# Single substitutions in a nanobody designed against a bacterial carrier domain-containing protein

The target was a bacterial carrier domain-containing protein.

Target sequence: MTSRSPMKSELVSLIVKAVREVGELGSAPLPATMDGETPLFGREGFLDSLGLVTLMVAVEQAIEDELGVSVSLADERALSQRTSPYRTVGTLADYADSLIQAAV

Starting nanobody, numbered sequentially rather than by an antibody scheme: QVQLQESGGGLVQAGGSLRLSCAASGYTSGIYAMAWYRQAPGKEREFVAAIIVFGITDYADSVKGRFTISRDNAKNTVYLQMNSLKPEDTAVYYCAALQVRRHVIYDYWGQGTQVTVSS

The predicted pose of the binder on its target:
């Protein structure tokens, strides 16, 4: 099978699944439904710092398992962002996509 | 193994400032987050501040606007600048780090440094 670029909706689904698999990641219950606009971390987000790191690791694992690509979400490119890539499911998906595309 | 060493604690009058430092040593590759927690006598340890992935920060509501976390990657050192200190900030402050190796998360804790804020 040729490796193709994932659609954003595929990455959103992968992230949502990772959130559910790591269980309750903060003091608030998980949202019943999640999409690209669901806040993750920061204002209105449901993850604390440990929860965010746990999710980052789970998403990295899922990308490797499902797409065959090894990426690190703790990449220095996150430092150049004016808006946190970890704020919502959608911003995390966009960030993950950029890292996947940079991997040859 | 990561070792964490805190410094900078002490006694300070209310309204004053302190700067805590936490130096990480050993095998420090893969640190995704460093954080400060605190524990007052008779209370549970509580989150204070974290710095994630080279600059993403998070703060407990009780310290927002007064405390600032920062990191010097060249020295593997995290700082907590504590301004406008209040007696309720009195606690032992602990540094923590989360390291990721091969998709496994390892946590490490320092020994703690005492901060005492007097009226």
């Amino acid at each position: 099978m040729t490796s193709r670029s994932p659609m954003k909706s595929e990455l959103v689904s992968l992230i949502v699944k990772a959130v559910r698999e790591v269980g309750e990641l903060g003091s608030a219950p998980l949202p019943a439904t999640m999409d690209g606009e669901t806040p993750l971390f920061g204002r209105e987000g449901f993850l604390d710092s440990l929860g965010l790191v746990t999710l980052m690791v789970a998403v990295e694992q899922a990308i490797e398992d499902e797409l065959g690509v090894s990426v690190s979400l703790a990449d220095e490119r996150a430092l150049s962002q004016r808006t946190s890539p970890y704020r919502t499911v959608g911003t995390l998906a966009d960030y993950a996509d950029s890292l996947i595309q940079a991997a040859v | 193994q990561v070792q964490l060493q805190e410094s900078g604690g002490g006694l300070v009058q209310a309204g004053g400032s302190l700067r805590l430092s936490c130096a990480a040593s050993g095998y420090t590759s893969g640190i995704y987050a460093m954080a400060w927690y605190r524990q007052a006598p008779g209370k549970e340890r509580e989150f204070v501040a974290a710095i994630i992935v080279f600059g993403i920060t998070d703060y407990a509501d009780s310290v927002k606007g007064r405390f600032t976390i920062s990191r010097d990657n060249a020295k593997n050192t995290v700082y907590l600048q504590m301004n406008s200190l209040k007696p309720e900030d009195t606690a032992v402050y602990y540094c923590a780090a989360l390291q990721v190796r091969r998709h496994v998360i390892y946590d490490y804790w320092g020994q703690g440094t005492q901060v005492t804020v007097s009226s």

All structures and all effects of sequence changes were computed predictions, not measurements.

## 1. I105T

The first candidate put threonine in place of Ile105, a residue of the binder's CDR3 loop that lay against Val53, Thr54 and Val57 on a target helix. Predicted affinity was compromised, and the starting design remained the parent. Thr105 made no lasting contact, and the hydrogen bond from binder Tyr32 to target Ser72 disappeared. Threonine was probably too small and polar for this largely hydrophobic patch, and a new salt bridge from binder Arg102 to target Glu64 did not compensate.

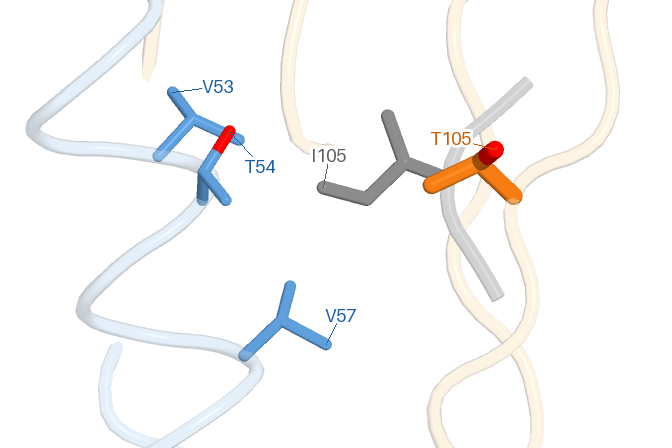
I105T beside target Val53, Thr54 and Val57, with the old side chain in gray, the new one in orange and target residues in blue. Each close-up shows one of several predicted models, with close polar atoms joined by dashes; only those that persist from model to model count as bonds in the text.

## 2. Y32M

Binder Tyr32, in CDR1, touched target Val53, Met56, Glu60 and Ala74 and was hydrogen-bonded to Glu60 and Ser72. With methionine there, the complex was predicted to form far less readily. The binder could not be placed reliably, so its new contacts were unknown. Methionine presumably could replace neither the broad ring nor the hydroxyl.

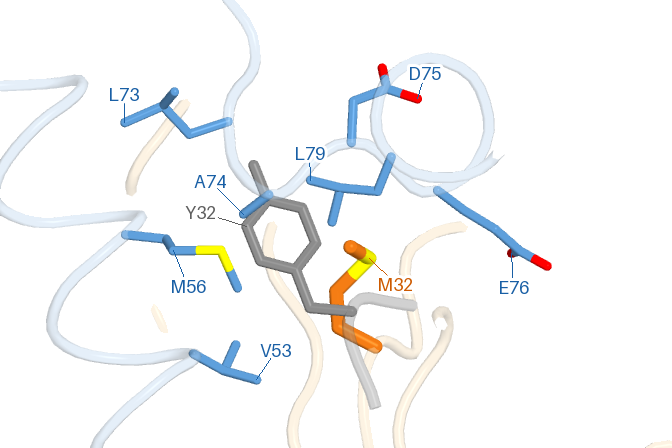
Y32M with nearby target residues, including Val53, Met56 and Ala74.

## 3. H103G

His103, in the binder's CDR3, rested against target Glu60 and Gln61 and formed a hydrogen bond to Glu64. Once it was changed to glycine, the modelled interaction was undermined. No dependable binding arrangement emerged. Removing the side chain probably cost these polar contacts and may also have loosened the loop.

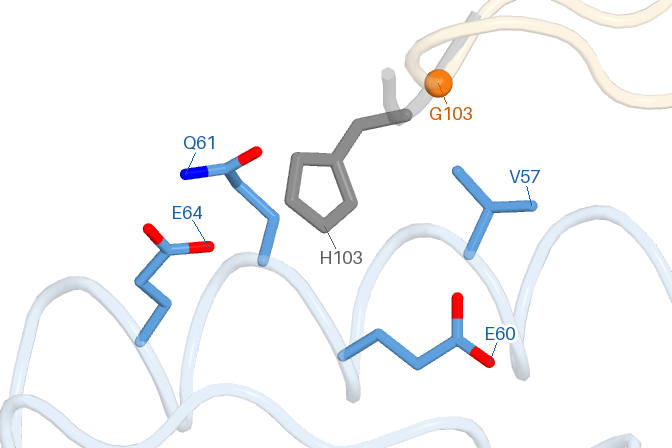
H103G near target Val57, Glu60, Gln61 and Glu64.

## 4. I105P

Proline replaced binder Ile105, which covered target Val53, Thr54 and Val57. The substitution was predicted to weaken binding greatly, and the binder's position became uncertain. Like threonine, proline lacks the hydrophobic reach of isoleucine, and its constrained backbone may additionally have distorted CDR3.

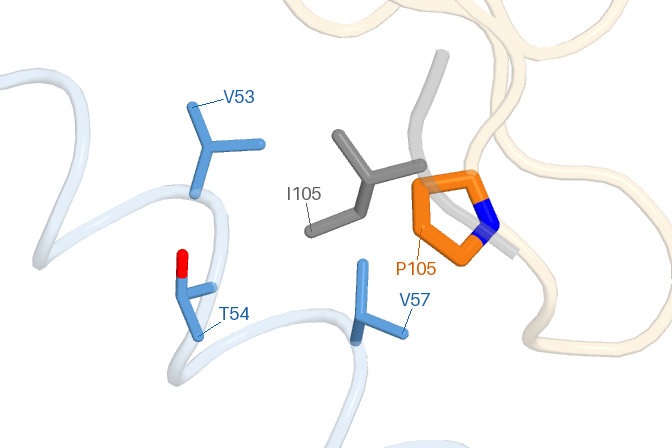
I105P opposite target Val53, Thr54 and Val57.

## 5. A50L

Ala50, in the binder's CDR2, only grazed target Ser49 and was enlarged to leucine. Relative to the parent, computed affinity was lowered. Leu50 made fuller contact with Ser49, but binder Ile52 lost its hold on target Phe41 and Ser49. The added bulk seemed to displace neighbouring contacts.

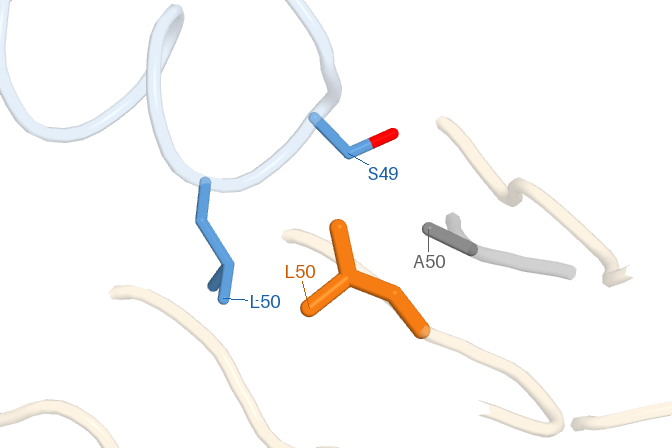
A50L next to target Ser49 and Leu50.

## 6. A33M

Methionine was substituted for binder Ala33, a CDR1 residue in marginal contact with target Val53. The variant was predicted to bind far better and became the parent. Met33 settled against target Ser49 and Val53, while binder Asp58 gained packing with Ser49. The long, flexible, nonpolar side chain probably filled space that alanine had left empty beside the helix.

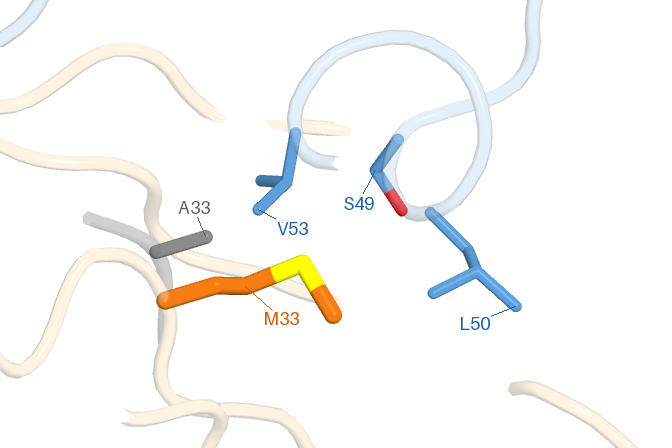
A33M alongside target Ser49, Leu50 and Val53.

## 7. H103G

In the parent now carrying Met33, glycine again replaced binder His103, which still met target Glu60 and Gln61 and bonded to Glu64. Expected affinity fell. This time the complex could be modelled, and Gly103 merely brushed target Val57 and Gln61. This supported the inference that a side chain was needed to reach the polar end of that helix.

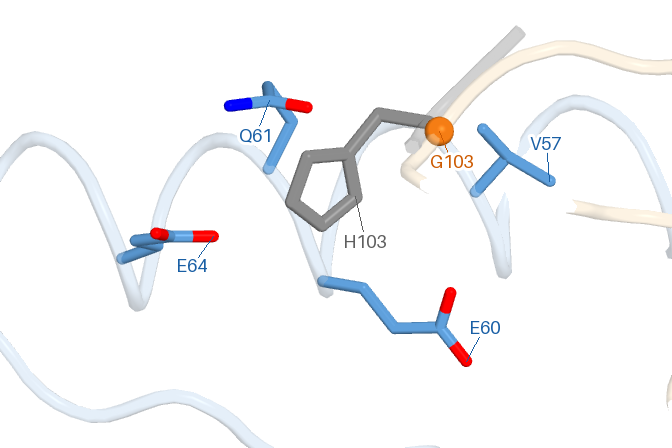
H103G in the Met33 background, with target Val57, Glu60, Gln61 and Glu64.

## 8. D58Y

Binder Asp58, in CDR2, contacted target Phe41 and Ser49 and was hydrogen-bonded to the Ser49 backbone. With tyrosine in its place, the complex was expected to form much less readily. No trustworthy structure was obtained. A small carboxylate suits the exposed backbone at the start of a helix, where a bulky ring may not have fitted.

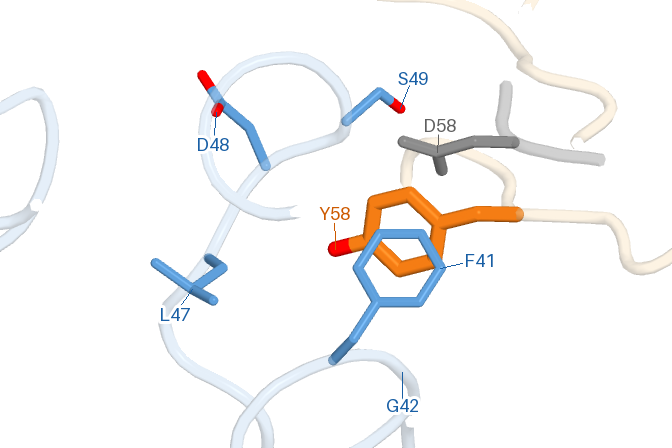
D58Y near target Phe41, Asp48 and Ser49.

## 9. Y32F

Phenylalanine removed only the hydroxyl of binder Tyr32, which lay among target Val53, Met56, Val57, Glu60 and Ala74 and bonded to Glu60 and Ser72. Once this change was made, the predicted interaction was severely undermined. Phe32 made no hydrogen bonds, and its contacts shifted from target Val57 and Glu60 to Leu52 and Tyr86. Binder Met33 also parted from target Val53. The hydroxyl therefore appeared to anchor the ring, and perhaps its neighbours.

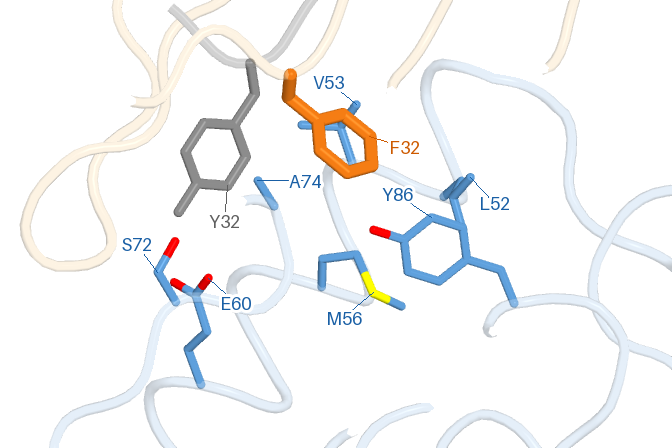
Y32F among target Leu52, Val53, Met56, Glu60, Ser72, Ala74 and Tyr86.

## 10. Y32H

Histidine replaced binder Tyr32, the partner of target Glu60, Ser72 and the adjoining hydrophobic surface. This substitution was predicted to weaken binding sharply. His32 retained only target Val53 and Ala74, and binder Asp58 lost target Phe41. Although histidine can form hydrogen bonds, it was probably too short to reach those partners.

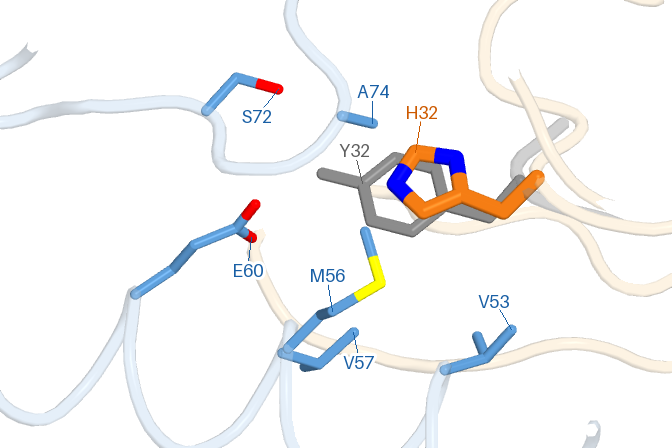
Y32H with target Val53, Met56, Val57, Glu60, Ser72 and Ala74.

## 11. V53L

The binder's own Val53, in CDR2, sat against target Ala74 and was lengthened to leucine. Compared with the parent, modelled affinity was reduced. Leu53 still touched Ala74, while binder Asp58 exchanged packing against target Ser49 for an additional hydrogen bond to it. These contacts did not clearly explain the decline.

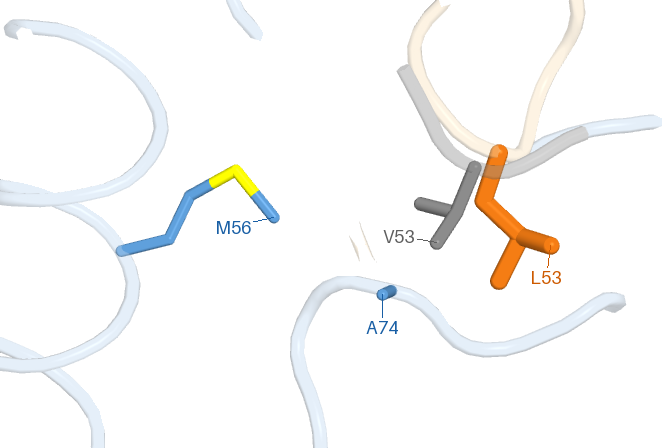
V53L in the binder, beside target Met56 and Ala74.

## 12. V53P

The same binder valine, adjoining target Ala74, was changed to proline. This variant was predicted to bind better and was carried forward with Met33. Pro53 kept Ala74 and also reached target Glu76. Binder Phe54 gained a backbone hydrogen bond to Glu76 and contact with target Pro85, while binder Ile52 traded target Ser49 for Tyr86. Proline may have held CDR2 in a shape that matched the target's loop, which extra length alone had not achieved.

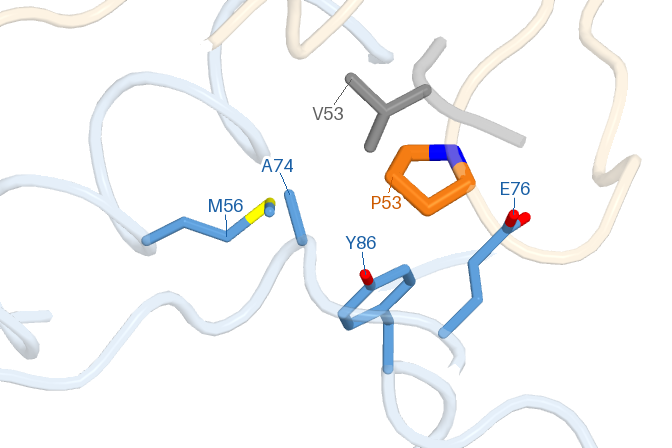
V53P in the binder, facing target Met56, Ala74, Glu76 and Tyr86.

## 13. I52L

Binder Ile52, which touched target Phe41 and Tyr86, was exchanged for its isomer leucine. Predicted affinity was essentially unaltered, and the parent was retained. The leucine kept Phe41, and binder Pro53 took over the contact with Tyr86, possibly offsetting its loss. Binder Asp58 gave up its packing and backbone hydrogen bond with target Ser49 at no evident net cost.

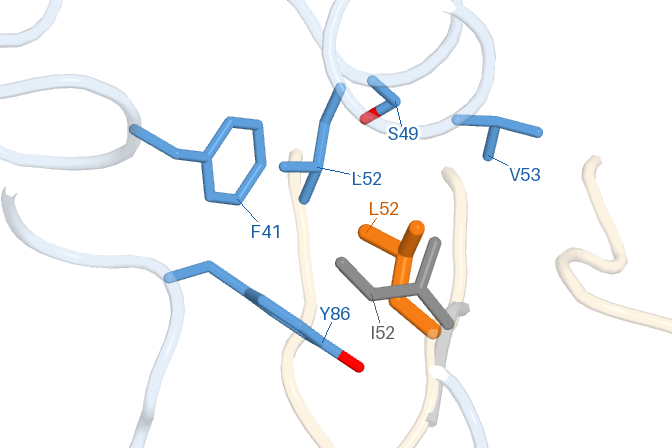
I52L in the binder, with target Phe41, Ser49 and Tyr86 among its neighbours.

## 14. Y32W

Tryptophan took the place of binder Tyr32, which contacted target Val53, Met56, Glu60 and Ala74 and bonded to Glu60 and Ser72. The complex was predicted to form less readily. Trp32 covered target Met56, Val57, Glu60 and Ala74 but formed no hydrogen bonds. The larger ring preserved much of the packing, yet apparently could not stand in for the hydroxyl.

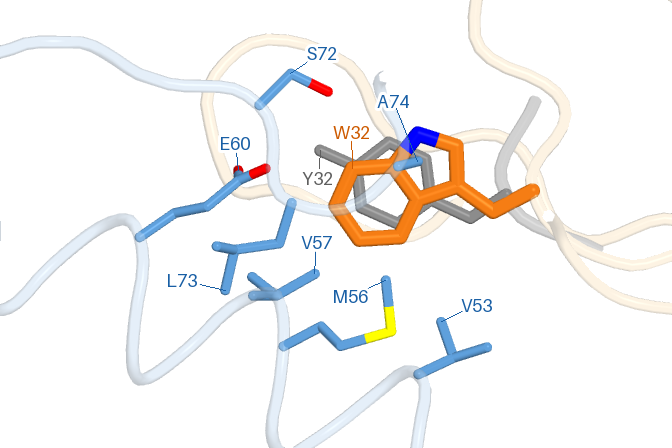
Y32W amid target Val53, Met56, Val57, Glu60, Ser72 and Ala74.

## 15. A50I

Isoleucine replaced binder Ala50, still scarcely in contact with target Ser49. After this substitution, the computed interaction was greatly weakened. Ile50 pressed against Ser49, but binder Met33 lost that residue, and binder Asp58 lost target Phe41 and its bond to the Ser49 backbone. As with leucine, a larger side chain probably crowded out better-placed neighbours.

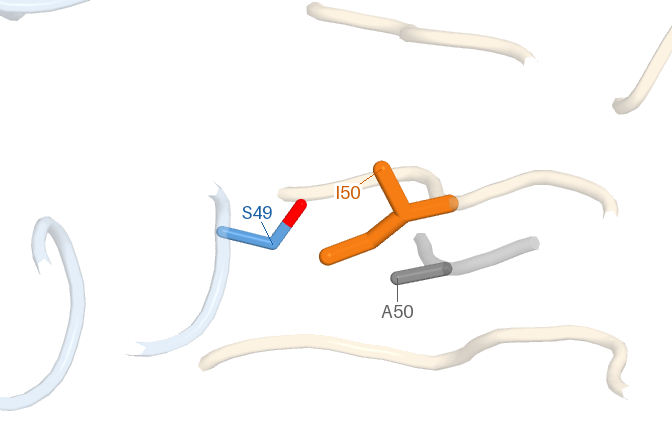
A50I adjacent to target Ser49.

## 16. L98W

Leu98, in the binder's CDR3, leaned on target Val53 and was changed to tryptophan. The substitution was predicted to leave binding about the same and was not adopted. Trp98 met target Leu50 instead, which binder Met33 now also touched, while binder Asp58 lost its bond to the backbone of target Ser49. The gains and losses may have cancelled.

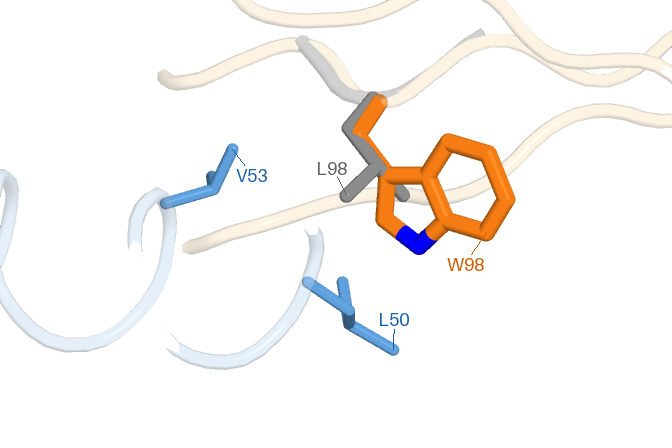
L98W close to target Leu50 and Val53.

## 17. H103Y

Tyrosine was substituted for binder His103, which lay along target Glu60, Gln61 and Glu64 and was hydrogen-bonded to Glu64. Relative to the parent, expected affinity was neither appreciably raised nor lowered, so histidine stayed. Tyr103 reproduced these contacts, including the hydrogen bond, suggesting that either polar ring could serve.

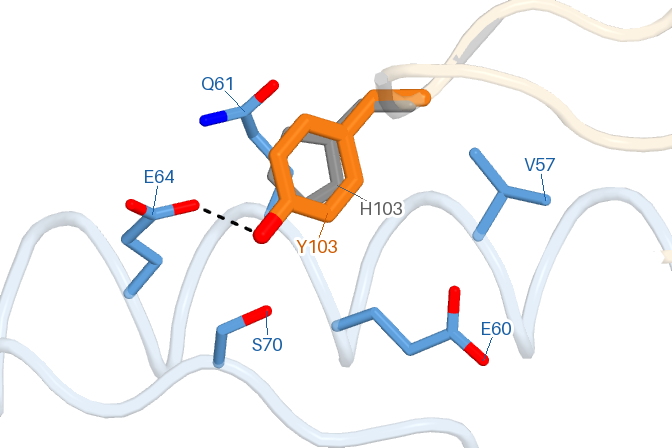
H103Y with target residues including Glu60, Gln61 and Glu64.

## The best design and the target's preferences

The best design carried A33M and V53P. It had a confidently modelled interface and was predicted to bind far better than the starting nanobody.

Final sequence: QVQLQESGGGLVQAGGSLRLSCAASGYTSGIYMMAWYRQAPGKEREFVAAIIPFGITDYADSVKGRFTISRDNAKNTVYLQMNSLKPEDTAVYYCAALQVRRHVIYDYWGQGTQVTVSS

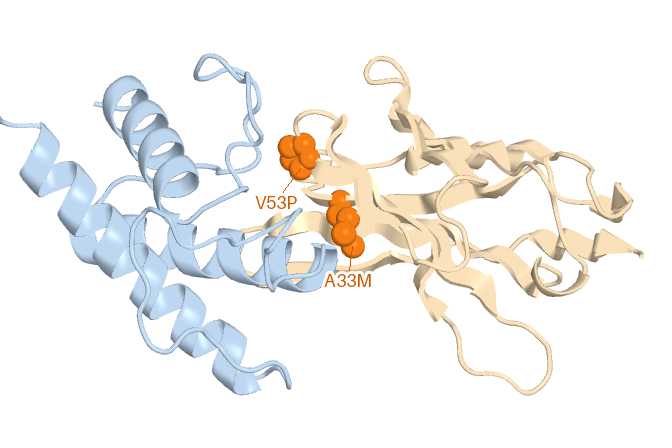
The whole final complex, with the target in pale blue, the binder in pale orange and the substituted Met33 and Pro53 side chains as orange spheres.

The predictions favored a binder that covered the target's hydrophobic helical face around Val53, Met56 and Val57 and formed hydrogen bonds at its edges. In the binder's CDR1, this meant tyrosine at position 32, supplying both ring and hydroxyl, and methionine at 33 to reach the helix. In CDR2, they favored a small alanine at 50, proline at 53 and aspartate at 58, with either isoleucine or leucine at 52. Binder Phe54 and Ile56 contacted the target's loops, and Val100 its helix, but none was varied. In CDR3, the preference was for hydrophobic isoleucine at 105 and a hydrogen-bonding ring at 103, while 98 accepted leucine or tryptophan.

The predictions disfavored every tested replacement of binder Tyr32, added bulk at 50, leucine at 53, tyrosine at 58, glycine at 103, and threonine or proline at 105. Enlarging a side chain appeared to help only where it added contacts without displacing those of its neighbours.